The starting design is a 63-residue minibinder that lays its fourth strand along an NYN domain-containing protein from Actinomycetota. Every structure and binding outcome described here comes from a structure prediction model, not from experiment.

The target sequence, which may be one domain of the protein: MASVLVDGENVRRSLWPNIGRDELEQRAGAWGRDRGHDVVVVWEGAETADDVIARRVTELPPPLWVVTSDRELRERVADGVERIVGGGSFARELP

The starting binder sequence: MTLKLDAILDFKTGIYTIKDEEGEVLARVPEKDRDKLFSIAQKLMKEYGKDELIVTFDYEEEQ

Co-folded model of the target and the binder:
Amino acid sequence: MASVLVDGENVRRSLWPNIGRDELEQRAGAWGRDRGHDVVVVWEGAETADDVIARRVTELPPPLWVVTSDRELRERVADGVERIVGGGSFARELP
Amino acid sequence: MTLKLDAILDFKTGIYTIKDEEGEVLARVPEKDRDKLFSIAQKLMKEYGKDELIVTFDYEEEQ
């Protein structure tokens, strides 16, 4: 079991046409249930998604996965997570 | 009839390699010119008689 932090907007944009926010939430949740992972999709709000994910990586117990294709975010979190998954790779696995 | 393309970014060069379902390289497009990918895709859809397009964006790493 891992805690999986999904960069929501980045993953949505890894497919064209983009999938909707609600569709991503539903499909990512199903993906996590199928694999026994705890999935949280992170959206922009008062903080950027990048800032939220980088902070949460320091707060949550390992193992941690981050899903994003954003190079800066990947570099920010690389030392703190077990696995980083690309947006396109993740999108292909969604039920 | 859907045209499915993979756009794989090489972080070292900053270039997308555009591949079809069979893995054939169709084009290379700089990351900053991502919109040119869609112009290429539209031409291919017309050429192959496709009426829908799906593009999956990913990057080259330790796969």
């Amino acid at each position: 079991m891992a805690s999986v932090l999904v960069d929501g907007e980045n993953v949505r944009r890894s497919l064209w046409p983009n999938i909707g926010r609600d569709e991503l939430e539903q499909r990512a949740g199903a993906w996590g249930r199928d694999r026994g992972h705890d999935v949280v999709v992170v959206w922009e709000g008062a903080e950027t998604a990048d800032d939220v994910i980088a902070r949460r990586v320091t707060e949550l117990p390992p193992p941690l996965w981050v899903v994003t294709s954003d190079r800066e975010l990947r570099e920010r979190v690389a030392d703190g997570v077990e696995r980083i998954v690309g947006g396109g790779s993740f999108a292909r696995e969604l039920p | 009839m859907t045209l499915k393309l993979d756009a794989i970014l090489d972080f070292k060069t900053g270039i997308y390699t555009i591949k079809d379902e069979e893995g054939e390289v169709l084009a290379r497009v700089p990351e900053k010119d991502r919109d040119k990918l869609f112009s290429i895709a539209q031409k291919l859809m017309k050429e192959y008689g496709k009426d829908e397009l799906i593009v999956t964006f990913d990057y080259e790493e330790e796969q």

The strand attaches through its backbone: binder V55 hydrogen-bonds to the backbone of target W16, and binder F57 to that of target S14 and G88. Along the same strand, T56 rests against target L15, G88 and R92, D58 hydrogen-bonds to target S89, and Y59 lies against target S69, R74 and G86, with hydrogen bonds to R74 and the G86 backbone.

Around this core, binder F38 and L53 pack against target W16, and binder R34 reaches the backbone of target R13. Arginines supply much of the remaining surface. Binder D6 forms a salt bridge with target R92, binder E61 forms one with target R74, and binder F11 leans on target R71 and R74.

## Variant 1: G14D

Binder G14, in the second strand, has no side chain and no lasting contact with the target. Changing it to aspartate is predicted to stabilize the complex, and this variant becomes the running best.

The new D14 forms a salt bridge with target R71. The likely gain is a negative charge placed within reach of a positive one, at no cost in contacts at this position.

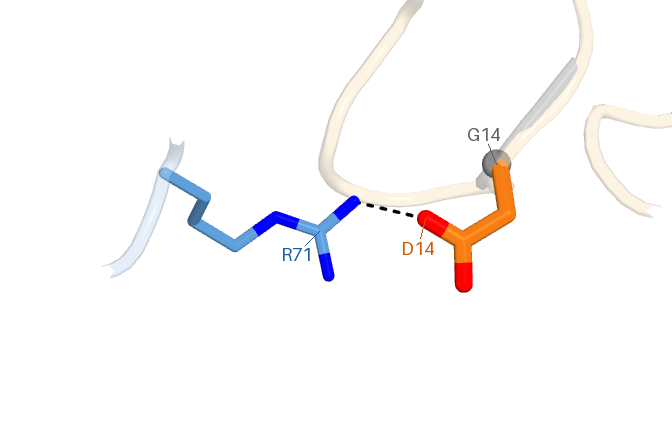
G14D beside target R71, with the old residue in gray, the new side chain in orange and the target in blue. In every panel, a dashed line is a polar contact in that particular model; only those that persist from model to model count as bonds in the text.

## Variant 2: F38E

F38, on the binder's helix, packs against target W16, and this mutation trades its ring for an acid. The change is predicted to be neutral, so F38 stays.

E38 still lies against the tryptophan. Glutamate's methylene groups may provide enough packing surface, which suggests that this contact does not require an aromatic ring.

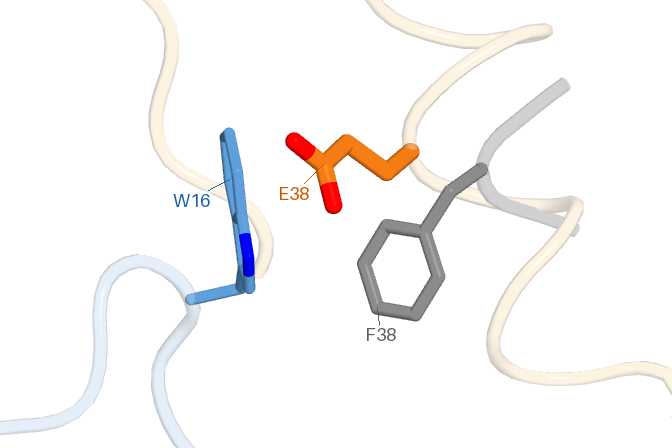
F38E next to target W16.

## Variant 3: L9Y+Y59F+E62Y

Binder L9 only grazes target R71, and binder E62 only grazes target R74, while Y59 sits against target S69, R74 and G86. The variant scores far below the running best and is dropped.

It has no reliably predicted placement on the target, so there are no new contacts to read. The added tyrosines may be hard to accommodate, or the hydroxyl of Y59 may matter, but these effects cannot be separated here.

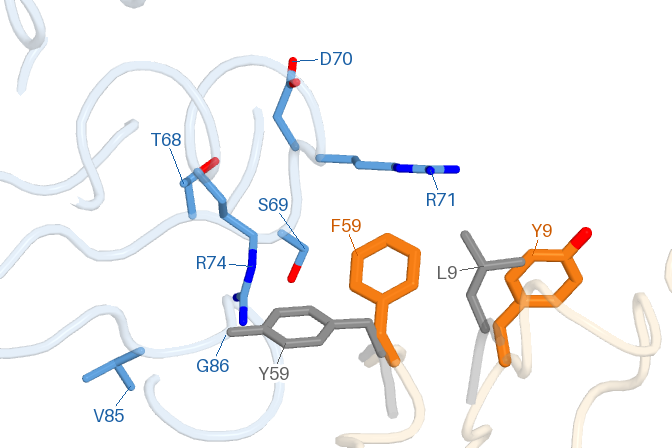
Y59F and L9Y with target T68, S69, D70, R71, R74, V85 and G86.

## Variant 4: L9N+D58N

Binder L9 brushes target R71. In the running best, D58 packs against target G86 and G88, hydrogen-bonds to target S89 and forms a salt bridge with target R92. Turning both binder residues into asparagine is predicted to be deleterious, and neither mutation is kept.

The binding mode becomes uncertain. Asparagine has nearly the shape of aspartate but no charge, so losing the attraction to target R92 is a plausible cause. A polar residue at binder position 9 could also contribute.

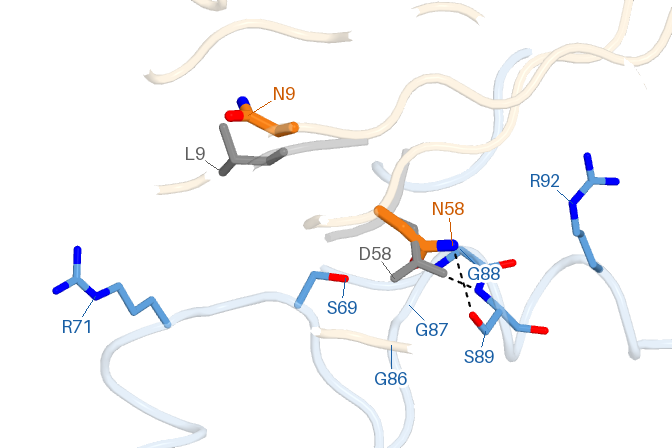
D58N and L9N with target S69, R71, G86 to S89, and R92.

## Variant 5: D6A+F11K+F38H+E62M

Binder D6 pairs with target R92, F11 rests on target R71, F38 lies against target W16, and E62 is at the edge of contact with target R74. Together the mutations are predicted to destabilize the complex severely, leaving the running best unchanged.

No dependable pose emerges. Charge offers a reasonable explanation, since the variant removes two acids and adds a lysine facing an arginine-rich surface, though no single mutation can be blamed.

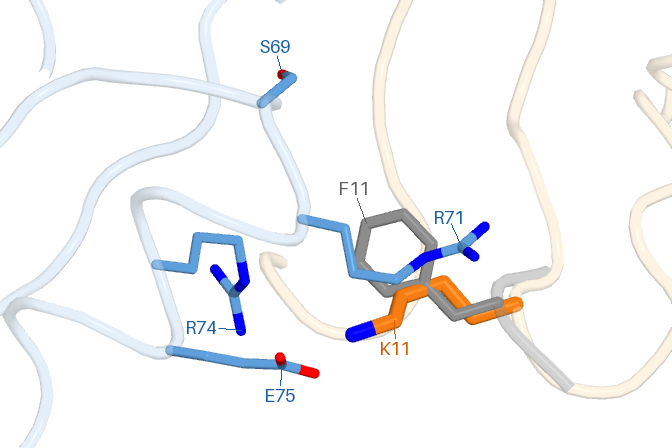
F11K, with the variant laid onto the earlier design's pose, near target S69, R71, R74 and E75.

## Variant 6: F11D

F11 sits in a binder loop, where it packs against target R71. With aspartate there, the design scores above the running best and takes its place, now carrying G14D+F11D.

D11 still packs against target R71, makes a backbone hydrogen bond to it, and forms salt bridges with target R71 and R74. An aromatic ring can lie comfortably along an arginine, but here a carboxylate seems to do more by complementing the neighboring positive charges.

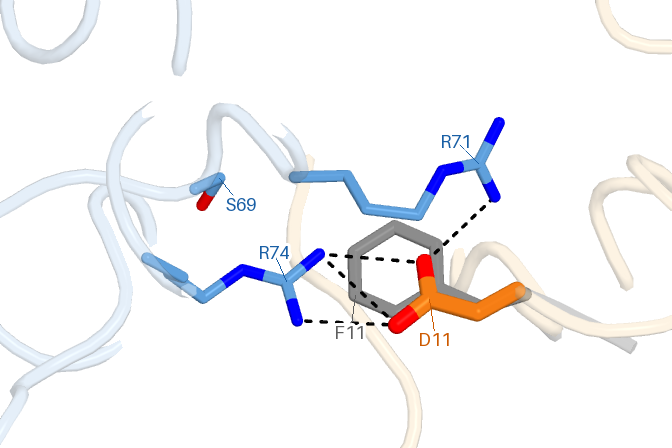
F11D with target S69, R71 and R74.

## Variant 7: D11W+D14E+D58E+Y59W

Each mutation enlarges an interface residue. Binder D11 pairs with target R71 and R74, and D14 with target R71. D58 touches target S69, G86, G88, S89 and R92, while Y59 covers target S69, R74 and G86. The combination is predicted to be strongly deleterious and is set aside.

The binder can no longer be placed with confidence. Tryptophan cannot make the salt bridges of D11, and the glutamates, although still acidic, may hold their charges in less useful places. Crowding from the larger ring at position 59 is another possibility.

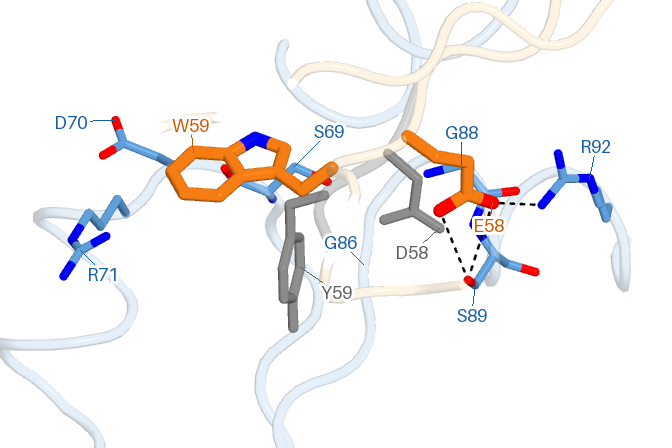
D58E and Y59W with target S69, D70, R71, G86, G88, S89 and R92.

## Variant 8: V55A

Binder V55 meets the target through a backbone-to-backbone hydrogen bond with target W16. Trimmed to alanine, it gives a variant that scores far below the running best, so valine stays.

The prediction settles on no trustworthy pose. The contacts do not explain this, because alanine has the same backbone groups. One inference is that the larger side chain supports the strand within the binder, holding its backbone where the target can pair with it.

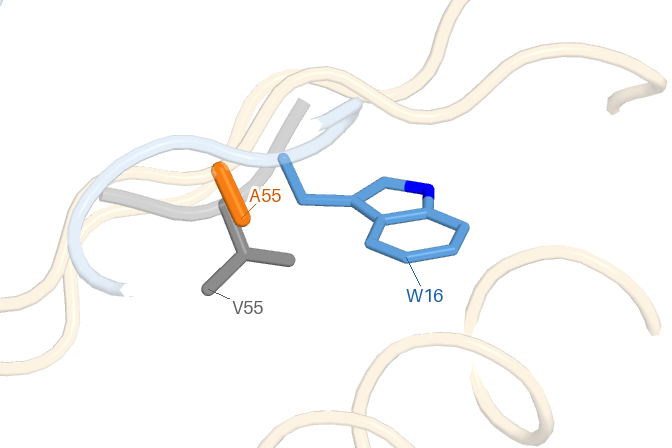
V55A beside target W16.

## Variant 9: D11W+R34E+D58Y

Binder D11 bridges target R71 and R74, R34 hydrogen-bonds to the backbone of target R13, and D58 nestles against target G86 and G88 while bonding to nearby polar groups. These mutations are predicted to destabilize the complex greatly, and the variant is discarded.

Its position on the target is unresolved. Replacing two small, well-connected acids with bulky aromatics probably costs both charge pairing and fit. The part played by R34E cannot be read from this result.

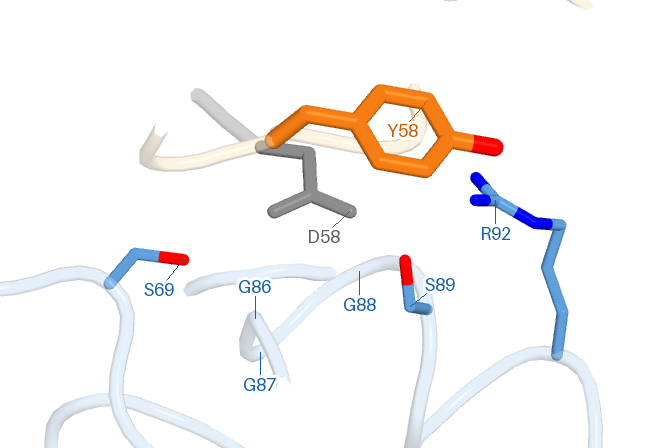
D58Y, with the variant superposed on the earlier design's pose, among target S69, G86 to S89, and R92.

## Variant 10: D58Q

Here binder D58 changes alone. It hydrogen-bonds to target S69 and S89, including the S89 backbone, packs against target G86 and G88, and pairs with target R92. Glutamine is predicted to be strongly deleterious and is not carried forward.

Q58 retains only the packing against target G88. Farther away, binder D11 loses its backbone hydrogen bond to target R71 and its salt bridge with target R74, and D14 parts from target R71. New contacts from binder D6 to target R92 and binder E62 to target S69 do not compensate. The short, charged aspartate appears to help seat the whole binder.

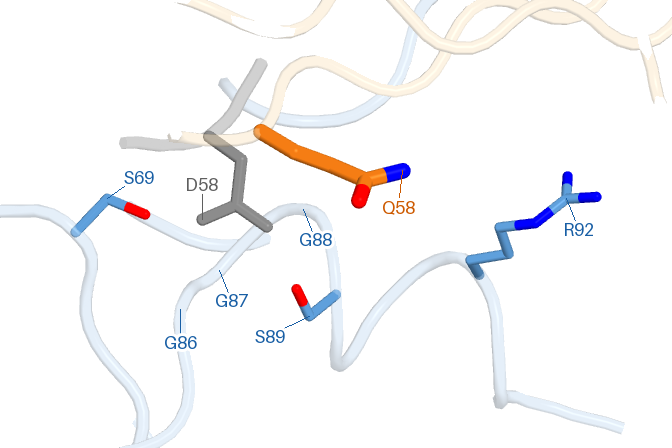
D58Q with target S69, G86 to S89, and R92.

## Variant 11: V55M+T56I

These residues are neighbors on the binder's fourth strand: V55 pairs its backbone with target W16, and T56 touches target L15, G88 and R92. The double mutation is predicted to be beneficial, and both changes join the running best.

M55 and I56 keep the same partners. Isoleucine may offer a better nonpolar surface to target L15 and the aliphatic stem of R92, while methionine, unlike alanine, may be large enough to support the strand. Either could account for the gain.

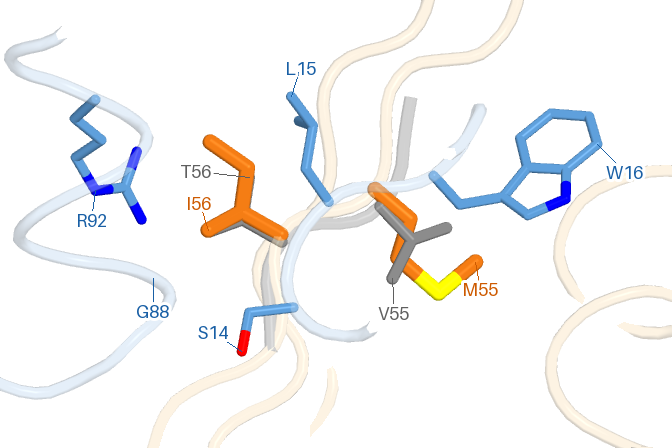
T56I and V55M with target S14, L15, W16, G88 and R92.

## Variant 12: R28T

R28 lies in the binder's third strand and makes no persistent contact with the target. The threonine variant scores about level with the running best, which keeps R28.

T28 does not engage the target either. Removing a positive charge seems to offer little at this position, even against an arginine-rich site.

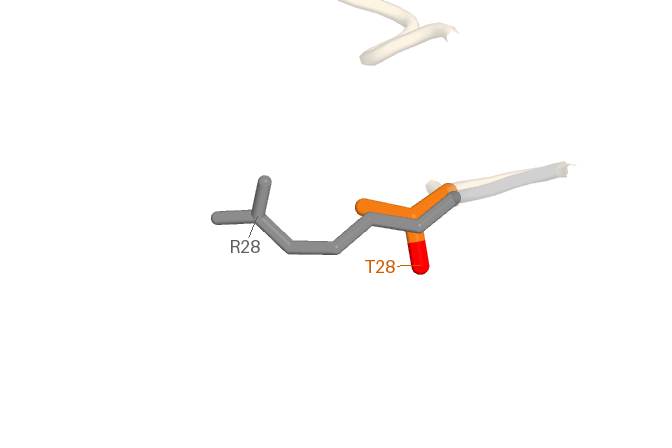
R28T, with no target residue near enough to draw.

## Variant 13: M1G+Q42E+I54M+Y59F

Binder M1 and Q42 have no regular target partners, I54 skims target L15 and W16, and Y59 rests on target S69, R74 and G86. This variant scores below the running best and is not kept.

M54 now packs against target L15, F59 keeps the tyrosine's packing partners, and G1 and E42 stay out of contact. These contacts do not explain the loss. Y59F has now appeared in two unfavorable variants, which hints at a role for the hydroxyl, but both include other mutations.

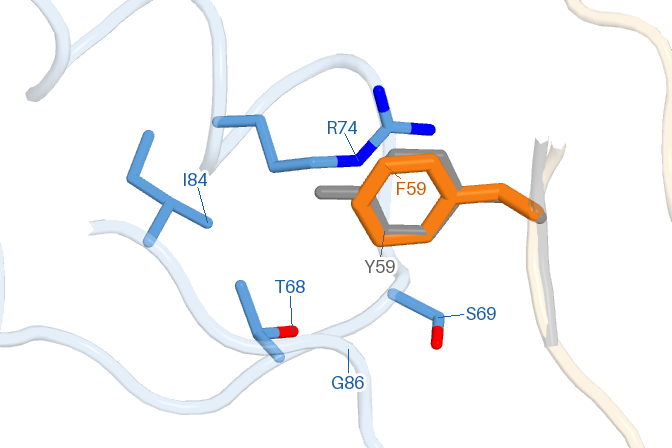
Y59F with target T68, S69, R74, I84 and G86.

## Variant 14: K4I+D10N+T17S

K4 and D10 belong to the binder's first strand and T17 to its second, and none holds a contact with the target. The set is predicted to stabilize the complex, making this the new running best.

The new residues also stay off the target, and binder R34 loses its hydrogen bond to the target R13 backbone, so the interface contacts give no reason for the gain. An effect on the binder's own sheet is possible, as isoleucine generally suits strands.

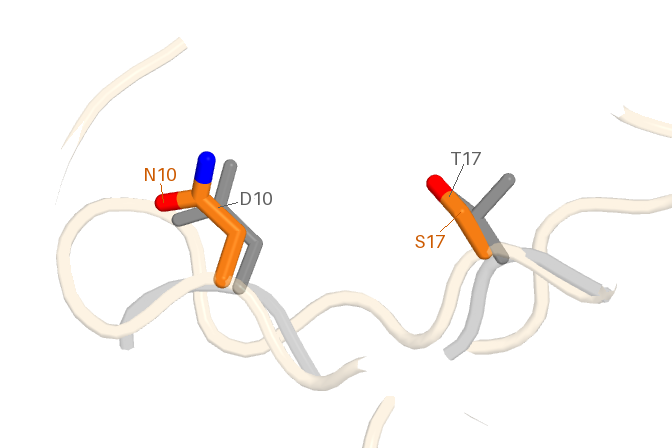
D10N and T17S, with no target residue close enough to show.

## Variant 15: F38Y+I54R+E61F

Binder F38 packs against target W16, while I54 touches that tryptophan only lightly and E61 has marginal contact with target R74. The mutations are predicted to be deleterious together, and the running best stands.

Y38 and R54 contact target W16 much as their predecessors do, F61 has no stable partner, and binder R34 regains its bond to the target R13 backbone. Adding an arginine and removing a glutamate makes the binder more positive along the interface, which may be unfavorable near the target's arginines.

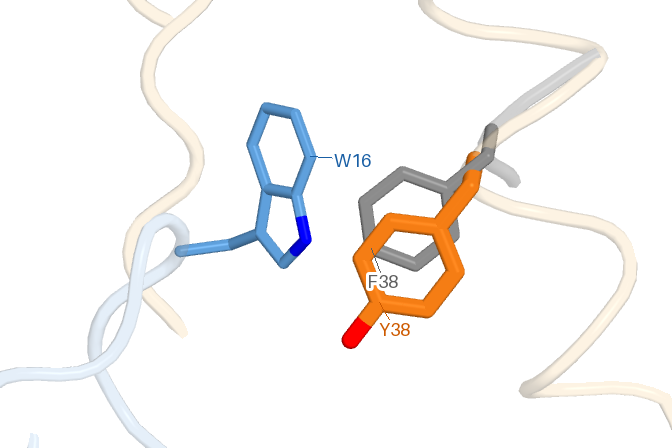
F38Y against target W16.

## Variant 16: E47K

E47, on the binder's helix, has no sustained contact with the target. Reversing its charge is predicted to be neutral, and the mutation is not adopted.

K47 likewise finds no target partner. As with R28T, charge appears to matter little at a position outside the interface.

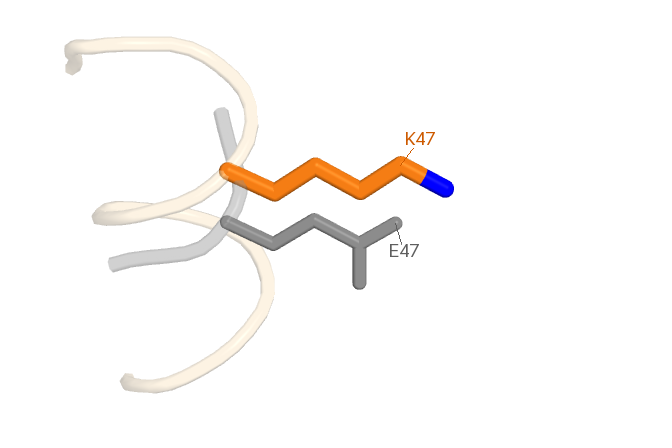
E47K, with no target residue within drawing range.

## Variant 17: R34E+F38I+I40V+M45Q

All four positions are on the binder's helix. R34 now only brushes target R13, F38 packs against target W16, and I40 and M45 make no consistent target contact. The variant scores above the running best and replaces it.

I38 keeps the packing against target W16, while E34, V40 and Q45 stay clear of the target. Binder D11 loses its backbone hydrogen bond to target R71. R34E may relieve repulsion near target R13, and isoleucine may fit the tryptophan well, but no mutation can be credited alone.

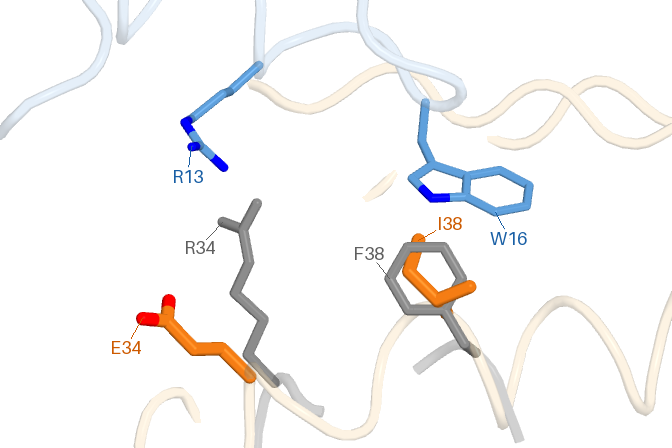
F38I and R34E with target R13 and W16.

## The resulting design

Variant 17 is the best design overall. It carries K4I+D10N+F11D+G14D+T17S+R34E+F38I+I40V+M45Q+V55M+T56I, scores far above the starting design, and has a confidently predicted interface.

Its sequence: MTLILDAILNDKTDIYSIKDEEGEVLARVPEKDEDKLISVAQKLQKEYGKDELIMIFDYEEEQ

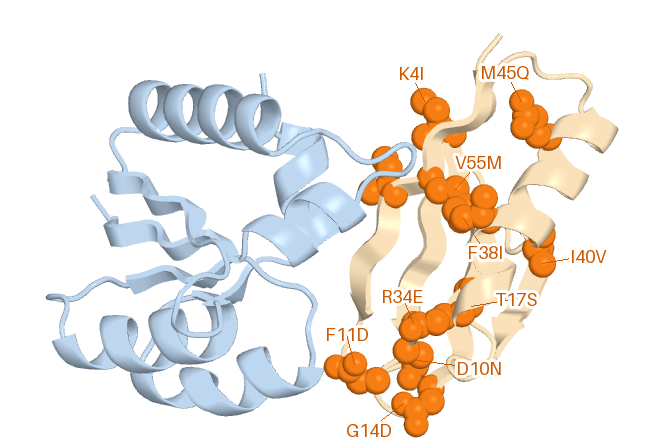
The whole final complex, with the target in pale blue, the binder in pale orange, and side chains that differ from the start as orange spheres.

## What this target wants from a binder

The predictions favor a strand whose backbone pairs with target S14, W16 and G88, here through binder positions 55 and 57. Position 55 accepts valine or methionine, and the best design follows methionine with I56 and F57. Aspartate is favored at 58, against target G86, G88 and S89: every variant that replaces it scores lower, though only glutamine is tested alone. Tyrosine is the safest choice at 59, on evidence from combined mutations.

Around the strand, the predictions favor acids facing the target's arginines. Aspartates at binder positions 11 and 14 each help as single mutations, with D11 reaching target R71 and R74 and D14 reaching target R71. In the final complex, binder D6, E31 and E61 also pair with target R92, R71 and R74, respectively. Target W16 is covered by binder I38, L53 and F57, and position 38 need not be aromatic.

The predictions argue against shrinking binder position 55 to alanine and against lengthening or neutralizing D58. Less directly, they also disfavor lysine or tryptophan at position 11 and added positive charge facing the target's arginines.